Student: The target is a DUF718 domain-containing protein from an unclassified Synechococcus, and the binder is an antibody Fv.

Target sequence: MAAGFMNCVRARLKQAELWEEYLAQMAAWERPAGLVSMHIARTSERDLCFVGLWDSEDAIAAARPQMIALLDQQRPMLDELSVDLGCTDPVSGPLLLSD

Starting design: VH: EVQLVESGGNLVQPGGSLRLSCEVSGFTISRYEMSWVRQAPGQGLEWLSIILQAGSKYYAESVKDRFTISRPDSKNTLYLQMNSLRAEDTGTYFCAREPSIFQKNKPVWGQGTTVTVSS VL: DIQMTQSPSSLSASVGDRVTITCQASQDVSSWVNWYQQKPGKAPKLLIYGASNLHTGVSSKFSGSGSGTHFTLTISSLQPEDIATYYCQQRFYIPHSFGGGTKVEIK

Here is the predicted structure of the unmutated complex.
Amino acid sequence: MAAGFMNCVRARLKQAELWEEYLAQMAAWERPAGLVSMHIARTSERDLCFVGLWDSEDAIAAARPQMIALLDQQRPMLDELSVDLGCTDPVSGPLLLSD
Amino acid sequence: EVQLVESGGNLVQPGGSLRLSCEVSGFTISRYEMSWVRQAPGQGLEWLSIILQAGSKYYAESVKDRFTISRPDSKNTLYLQMNSLRAEDTGTYFCAREPSIFQKNKPVWGQGTTVTVSS
Amino acid sequence: DIQMTQSPSSLSASVGDRVTITCQASQDVSSWVNWYQQKPGKAPKLLIYGASNLHTGVSSKFSGSGSGTHFTLTISSLQPEDIATYYCQQRFYIPHSFGGGTKVEIK
């Protein structure tokens, strides 16, 4: 794995029945250049955690249009988490350790 | 409470240098992308520079190679080092905290600091 | 770099008028456009984010619309306190380009 940057996004589906559609959209997504791998976990009945490993910070920055387009497609399936967060709770940073 | 306070604006001669500071409170600066924007007197807003979480830096062509954005790890402060200043660099300089790329597009602005480049 | 062409550059309207300001992006910027109000000597104030979302505490007389390359800001009933310069900004691509501004005045 040659990743240098990681992003994590927490979100909540409006209904548990939407998992199939959510995962179908993720499977069909044309992955941006520089995305090394992506991982999706169900962290509760309706909660998810997305993790993306990227070549570099510049790679994820260049992928913003593709990621925004995906989020816009997914937004109807997602709950609002709070007024400040909206539909997603993201964090990101340089990858400091990888085994 | 999120707060951004710019300082370091001053009168300086053409060819001179100046360093602007933006002290932040209410958040950890390294968790966010941070930017500088300026406005010449009576003119519009001009995007200048952004520094990303891992330190990647981008600049407007008008200031590339003369200005340097930085964010030292040991400080909760954003800097703009301005070298080879020109009369057209006169203006008010604002710092901004950029929203996360997955959140709604709500930047937070400081109040600005004024730079005058004059002989 | 993305050019944001804002029009008109200035306008003068009567109290109570509906005012529309437009921005045209040189490339598709999705809905990643913000609108700001700026009064002399002050920092820009966010009005609309993400093309159409009203920022907390902003009057509902302001509204935004658009996606892709064409965006509008509307003031439903112009009042003296709305005398200001209005800016659009795209934040879809780096650099985050501003429009040239629209100065709004009362006749």
């Amino acid at each position: 794995m040659a990743a240098g940057f990681m992003n994590c996004v927490r979100a909540r589906l409006k209904q548990a029945e939407l998992w199939e559609e959510y995962l179908a959209q993720m499977a069909a997504w044309e992955r941006p250049a520089g995305l090394v791998s992506m991982h999706i976990a169900r962290t509760s009945e309706r909660d998810l955690c997305f993790v993306g490993l990227w070549d570099s910070e510049d790679a994820i920055a260049a992928a913003r249009p593709q990621m925004i387009a995906l989020l816009d497609q997914q937004r109807p399936m997602l709950d609002e988490l709070s007024v400040d967060l909206g539909c997603t709770d993201p964090v990101s940073g340089p990858l400091l350790l990888s085994d | 409470e999120v707060q951004l306070v710019e300082s370091g604006g001053n009168l300086v001669q053409p060819g001179g240098s100046l360093r602007l500071s933006c002290e932040v409170s209410g958040f950890t600066i390294s968790r966010y992308e941070m930017s500088w924007v300026r406005q010449a007197p009576g003119q519009g807003l001009e995007w200048l520079s952004i520094i990303l979480q891992a330190g990647s830096k981008y600049y407007a062509e008008s200031v590339k190679d003369r200005f340097t954005i930085s964010r030292p790890d040991s400080k909760n402060t954003l800097y703009l080092q301005m070298n080879s200043l020109r009369a057209e660099d006169t203006g008010t300089y604002f710092c901004a905290r950029e929203p996360s790329i997955f959140q709604k597009n709500k930047p937070v602005w400081g109040q600005g600091t004024t730079v005058t480049v004059s002989s | 770099d993305i050019q944001m062409t804002q029009s008109p550059s200035s306008l003068s309207a009567s109290v109570g008028d509906r005012v529309t300001i437009t921005c045209q992006a040189s490339q598709d910027v999705s809905s990643w456009v913000n609108w700001y109000q700026q009064k002399p000597g002050k920092a820009p104030k966010l009005l609309i984010y993400g093309a159409s979302n009203l920022h907390t505490g902003v009057s509902s007389k302001f509204s935004g619309s658009g996606s892709g390359t064409h965006f509008t800001l509307t003031i439903s009933s112009l009042q003296p306190e709305d005398i200001a310069t209005y800016y659009c900004q795209q934040r879809f691509y780096i650099p985050h380009s501003f429009g040239g501004g629209t100065k709004v005045e009362i006749k």

How does the antibody sit?

Tutor: Every structure and outcome here is computed, and nothing is measured. H: and L: mark the antibody's heavy and light chains, target residues have no prefix, and numbering runs sequentially along each chain.

CDR-H2 wraps around E57 on a target helix, with hydrogen bonds also reaching D58 and S92. H:E33 forms a salt bridge with R64. In CDR-H3, H:I101 leans on R64, while H:F102 nestles among V9, M67 and P90. Light-chain aromatics cover P65 and I68, and L:S30 hydrogen-bonds to D72. This design is the current lead until another outscores it.

Student: What happens with H:Y58F, H:F102K and H:K106S?

Tutor: The design scores far below the start, and its placement is uncertain. H:Y58F removes the hydroxyl available to D58, and H:F102K brings charge to a hydrophobic patch. Either could hurt; H:K106 has no regular contact to lose.

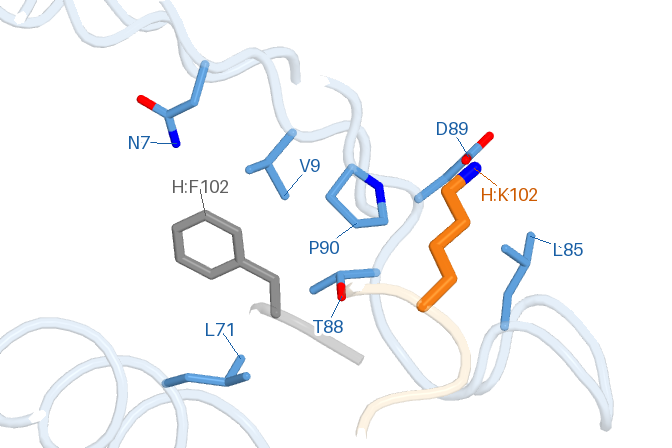
H:F102K is laid onto the earlier pose near V9 and P90, with the old side chain gray, the new one orange and target residues blue. Only one of the repeated predictions is pictured each time, with dashes for its possible hydrogen bonds; a bond that most other predictions lack is treated as absent in the text.

Student: How about H:G55I with L:I94G?

Tutor: That scores below the current lead. H:I55 keeps the backbone hydrogen bond to E57, and L:94 only grazes R64 either way. Hydrogen bonds appear elsewhere, but the H:E33 salt bridge and H:A54's packing against E57 vanish, which may outweigh them.

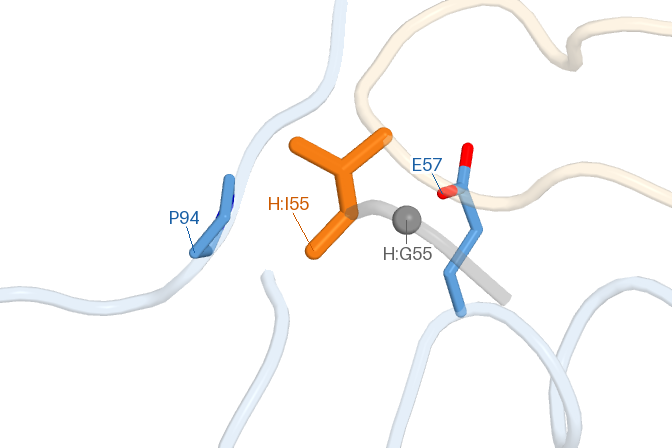
H:G55I is shown with E57 and P94.

Student: And L:F92W with L:Y93W?

Tutor: The pair is predicted to be severely damaging. The original rings both rest on P65, with L:F92 also reaching I68. Tryptophans may be too bulky against this helix, though no reliable pose emerges to check.

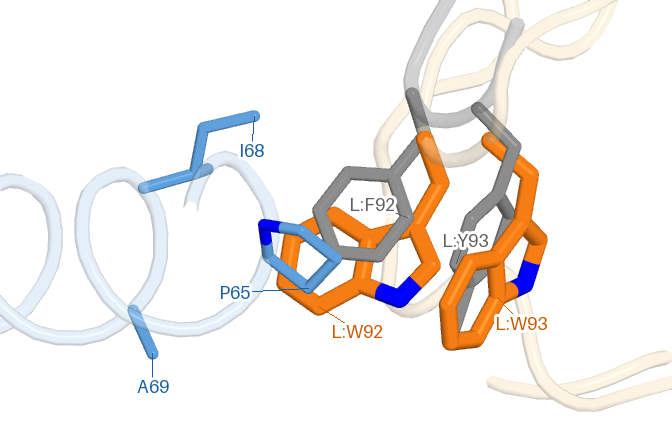
L:F92W and L:Y93W appear beside P65, I68 and A69.

Student: What do H:S56Y and L:W32L do?

Tutor: They score far below the current lead, leaving the binding mode unresolved. Small H:S56 hydrogen-bonds to E57 and D58, which tyrosine might struggle to reproduce, and leucine offers I68 less surface than L:W32 does.

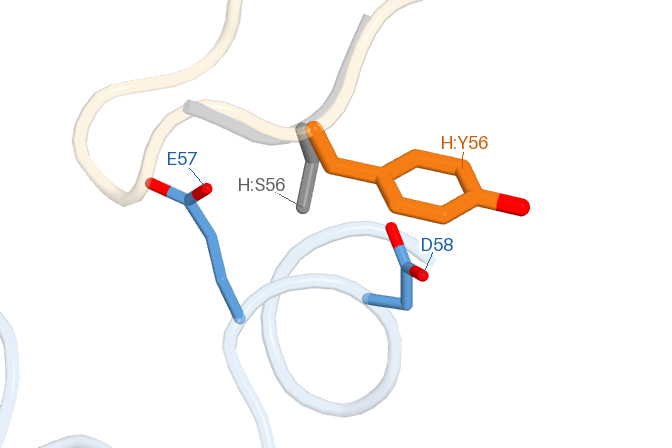
H:S56Y is laid onto the earlier pose beside E57 and D58.

Student: Suppose we take H:Y58N and L:Y93F.

Tutor: This design scores below the current lead. L:F93 still covers P65, and L:I94 now rests on R64, but the shorter H:N58 loses the hydrogen bond to D58. That loss is the likelier cause.

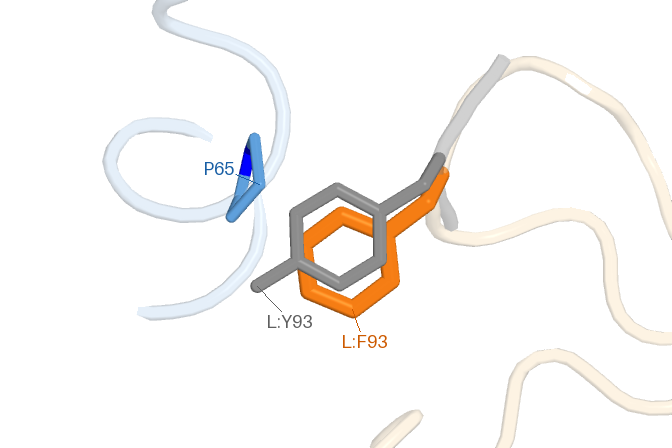
L:Y93F is drawn with P65.

Student: What about H:A54R with L:S30W?

Tutor: The predicted damage is heavy, and no dependable pose remains. H:A54 tucks among F5, E57 and P94, where arginine may not fit. L:S30W also removes the serine that hydrogen-bonds to D72.

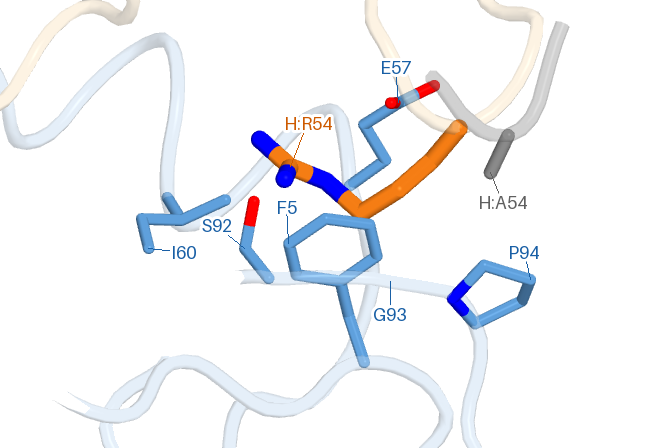
H:A54R is laid onto the earlier pose near F5, E57 and P94.

Student: How do H:A54I, H:S100T and H:I101V fare?

Tutor: They score well below the current lead, with no trustworthy placement. Branched isoleucine could crowd alanine's niche by F5, and valine has less reach toward R64. H:S100 only brushes P90 to begin with.

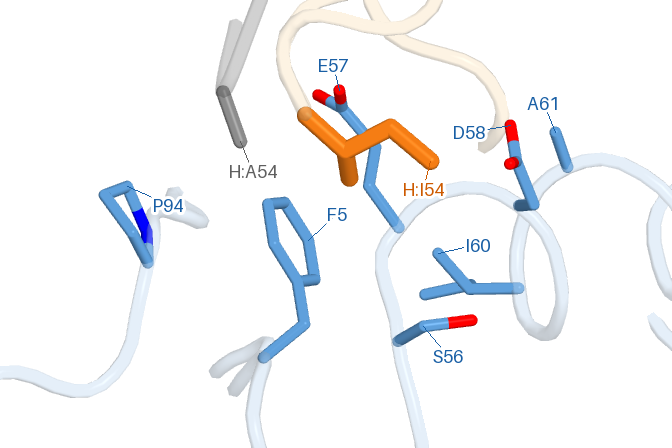
H:A54I is laid onto the earlier pose among F5, E57, I60 and P94.

Student: And H:L52F, H:S56E and L:F92I?

Tutor: Together they are predicted to be very damaging, and the pose is uncertain. Glutamate beside E57 and D58 invites repulsion. However, H:L52F also adds bulk against E57, and L:F92I removes a ring from P65 and I68, so the blame stays open.

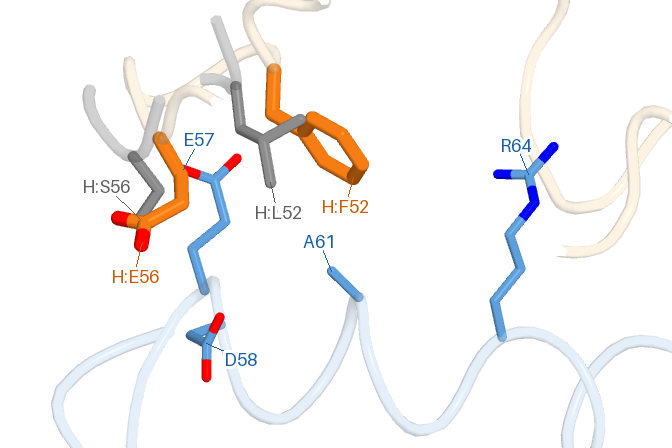
H:S56E and H:L52F are shown with E57, D58, A61 and R64.

Student: What comes of H:Q53R with H:S100R?

Tutor: The score falls far below the current lead's, without a convincing pose. H:Q53 links E57 and S92 through hydrogen bonds, and the longer arginine may disrupt that geometry. H:S100R adds bulk and charge near P90.

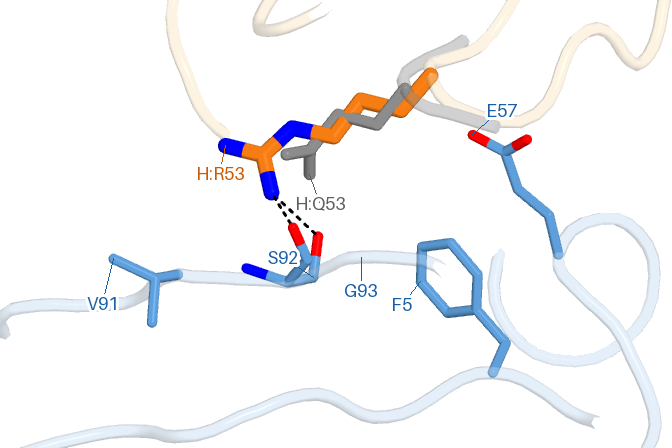
H:Q53R appears with F5, E57 and S92.

Student: How about H:I101F, L:W32Y and L:Y93I?

Tutor: This scores above the start and becomes the current lead, keeping all three swaps. H:F101 extends the packing from R64 to I68. L:Y32 retains I68 and adds a hydrogen bond to R75, while L:I93 still covers P65. The additions plausibly outweigh H:F102's lost backbone hydrogen bond to T88, though no single swap can claim the gain.

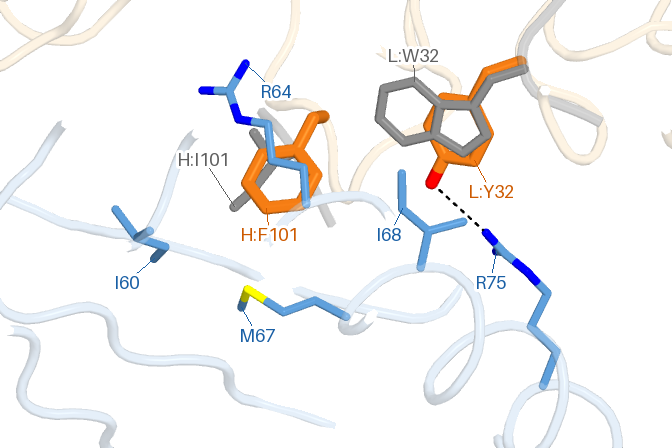
H:I101F and L:W32Y are drawn with R64, I68 and R75.

Student: What do H:F102Y and H:K104L do on that background?

Tutor: They are predicted to be strongly advantageous, and both carry forward into the current lead. H:Y102 gives up phenylalanine's contact with L71 but keeps V9, M67 and P90, hydrogen-bonds to N7 and regains the backbone bond to T88. H:K104 puts positive charge beside R75, whereas leucine rests against that arginine. Both a satisfied hydroxyl and relief from repulsion could contribute.

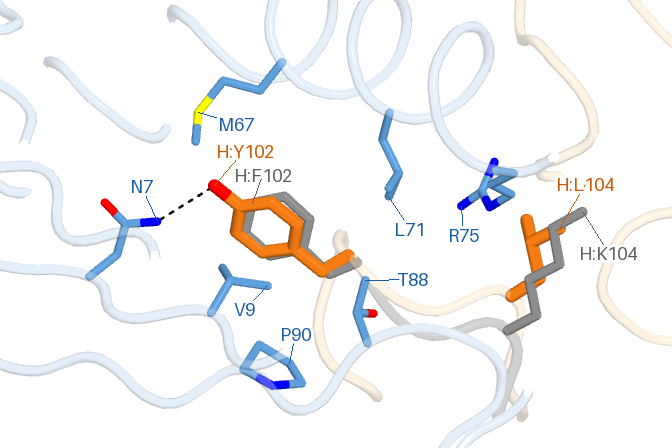
H:F102Y and H:K104L are shown with N7, V9, M67, R75 and P90.

Student: And H:A54H, H:S56K and H:Q103M?

Tutor: The design scores far below the current lead. H:H54 keeps alanine's neighbors, and H:K56 gains a salt bridge to D58, with others forming at D84 and D89. But serine's hydrogen bonds go, as do H:Q53's backbone links with E57 and S92. Methionine also loses H:Q103's bonds to the backbone of L85 and T88. Salt bridges apparently cannot replace this network.

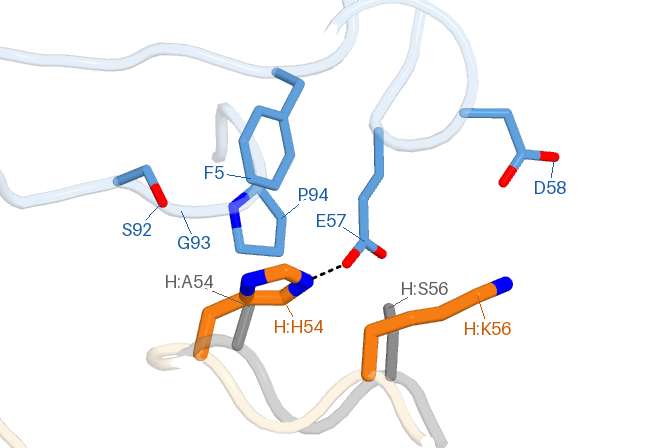
H:A54H and H:S56K appear near F5, E57 and D58, with the old binder laid onto the new pose.

Student: What about H:E33Y with H:Q53E?

Tutor: That is predicted to be highly damaging. Tyrosine forfeits the R64 salt bridge. H:E53 puts negative charge beside E57 and loses the bond to S92's backbone. H:Y102 also lets go of N7 and T88, suggesting that the disturbance spreads.

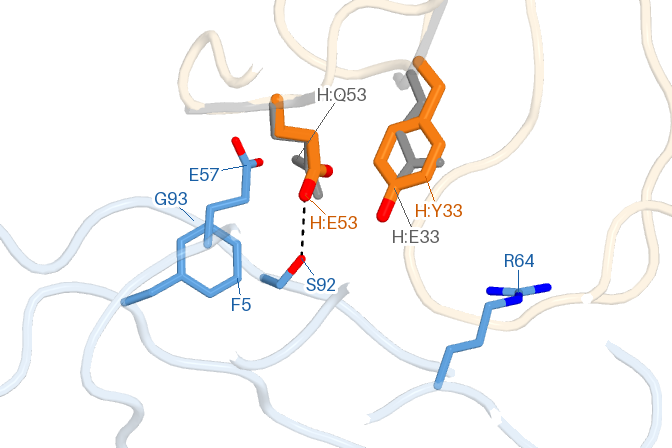
H:Q53E and H:E33Y are drawn with E57, R64 and S92.

Student: Suppose the swaps are H:A54P, H:Y102L and L:I94L.

Tutor: They score far below the current lead. Proline, lacking a backbone NH, keeps only alanine's F5 contact, and its neighbors lose their backbone bonds to E57. H:L102 holds M67, P90 and T88 but misses N7 and V9. Both could matter, while L:94 stays at the fringe of R64.

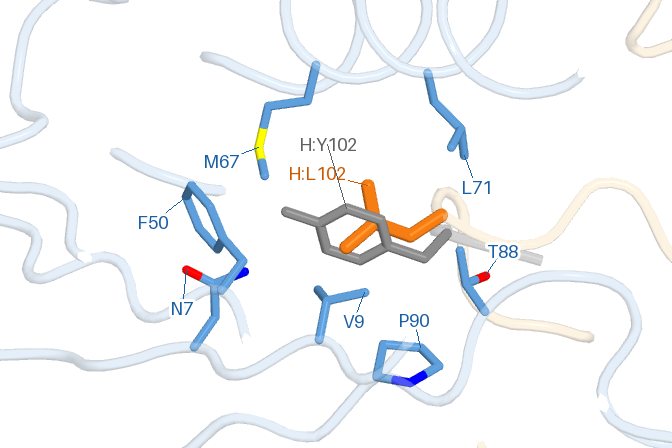
H:Y102L is shown with N7, V9, M67 and P90.

Student: How do H:Y58D, H:Y102F and L:I93V compare?

Tutor: The combination is predicted to be very damaging. H:D58 loses tyrosine's hydrogen bond to the target's D58. H:F102 recovers L71 but drops the bonds to N7 and T88, and the smaller L:V93 scarcely reaches P65. Each loss may contribute.

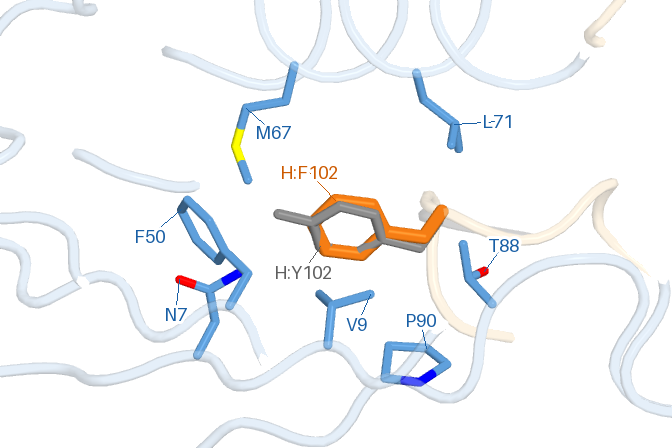
H:Y102F appears with N7, V9, L71 and T88.

Student: And H:S56D with H:F101L?

Tutor: This scores far below the current lead and cannot be placed reliably. Aspartate would face the acidic E57 and D58. Leucine may also cover less of the surface that H:F101 spans in the current lead: I60, R64, M67 and I68.

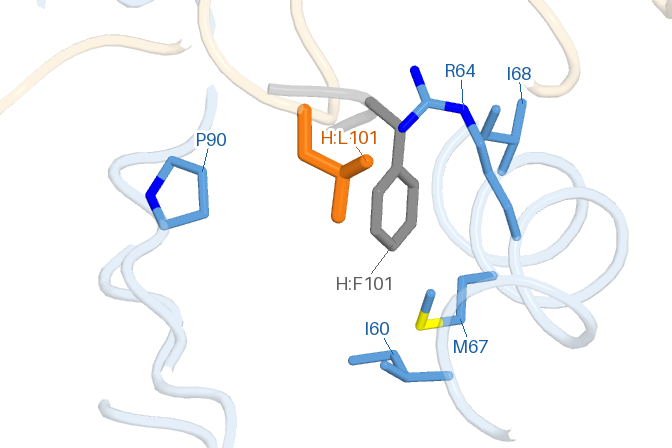
H:F101L is drawn with I60, R64, M67 and I68.

Student: What happens with H:E33Y and H:P99G?

Tutor: The predicted damage is large. Again the R64 salt bridge disappears, H:F101 leaves I68, and H:Y102 loses its bonds to N7 and T88, despite new contacts with R64 elsewhere. H:99 has no lasting target contact either way, though glycine might loosen the loop. The same losses in both H:E33Y designs implicate that swap, but it never appears alone.

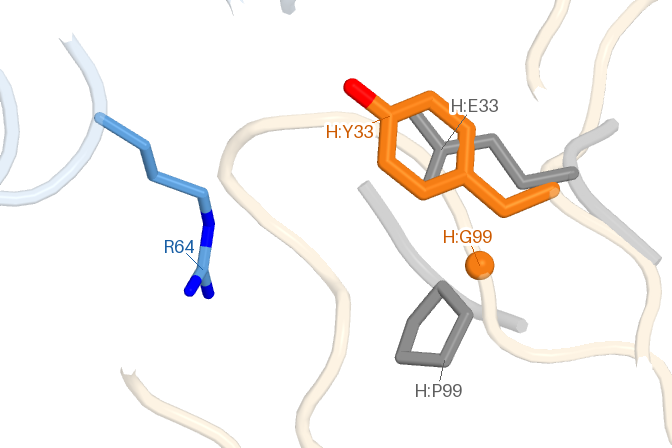
H:E33Y and H:P99G are shown with R64.

Student: Which design is best overall?

Tutor: The one carrying H:I101F, H:F102Y, H:K104L, L:W32Y and L:Y93I. It scores far above the start, and its interface is predicted with confidence.

Final design: VH: EVQLVESGGNLVQPGGSLRLSCEVSGFTISRYEMSWVRQAPGQGLEWLSIILQAGSKYYAESVKDRFTISRPDSKNTLYLQMNSLRAEDTGTYFCAREPSFYQLNKPVWGQGTTVTVSS VL: DIQMTQSPSSLSASVGDRVTITCQASQDVSSYVNWYQQKPGKAPKLLIYGASNLHTGVSSKFSGSGSGTHFTLTISSLQPEDIATYYCQQRFIIPHSFGGGTKVEIK

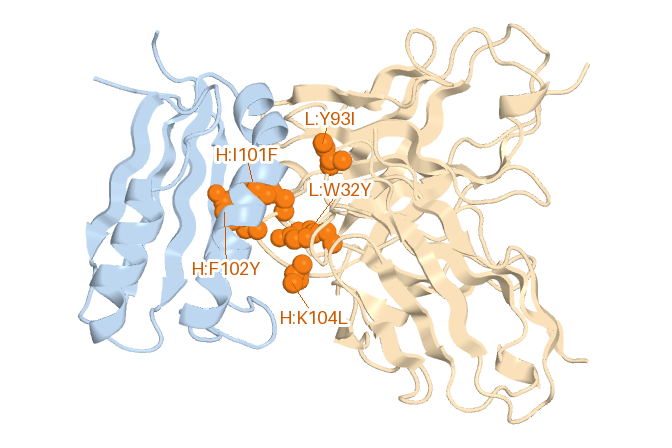
The whole final complex has the target in pale blue, the binder in pale orange and side chains that differ from the start as orange spheres.

Student: So what does this target want from a binder?

Tutor: Since the swaps come in groups, single-position preferences are inferences. Around E57, D58 and S92, the predictions favor an intact CDR-H2 hydrogen-bond network: glutamine at H:53, small residues from H:54 to H:56, and tyrosine at H:58. They also favor glutamate at H:33 to pair with R64.

In CDR-H3, they favor phenylalanine at H:101 against the helix, tyrosine at H:102 to combine hydrophobic packing with a bond to N7, glutamine at H:103 for the target's loop backbone, and leucine at H:104 beside R75. On the light chain, the preferred set is tyrosine at L:32 for I68 and R75, with phenylalanine at L:92 and isoleucine at L:93 over P65.

The predictions argue against acids beside E57 and D58, positive charge beside R75, extra bulk or proline in CDR-H2, paired tryptophans over P65, and giving up the R64 salt bridge.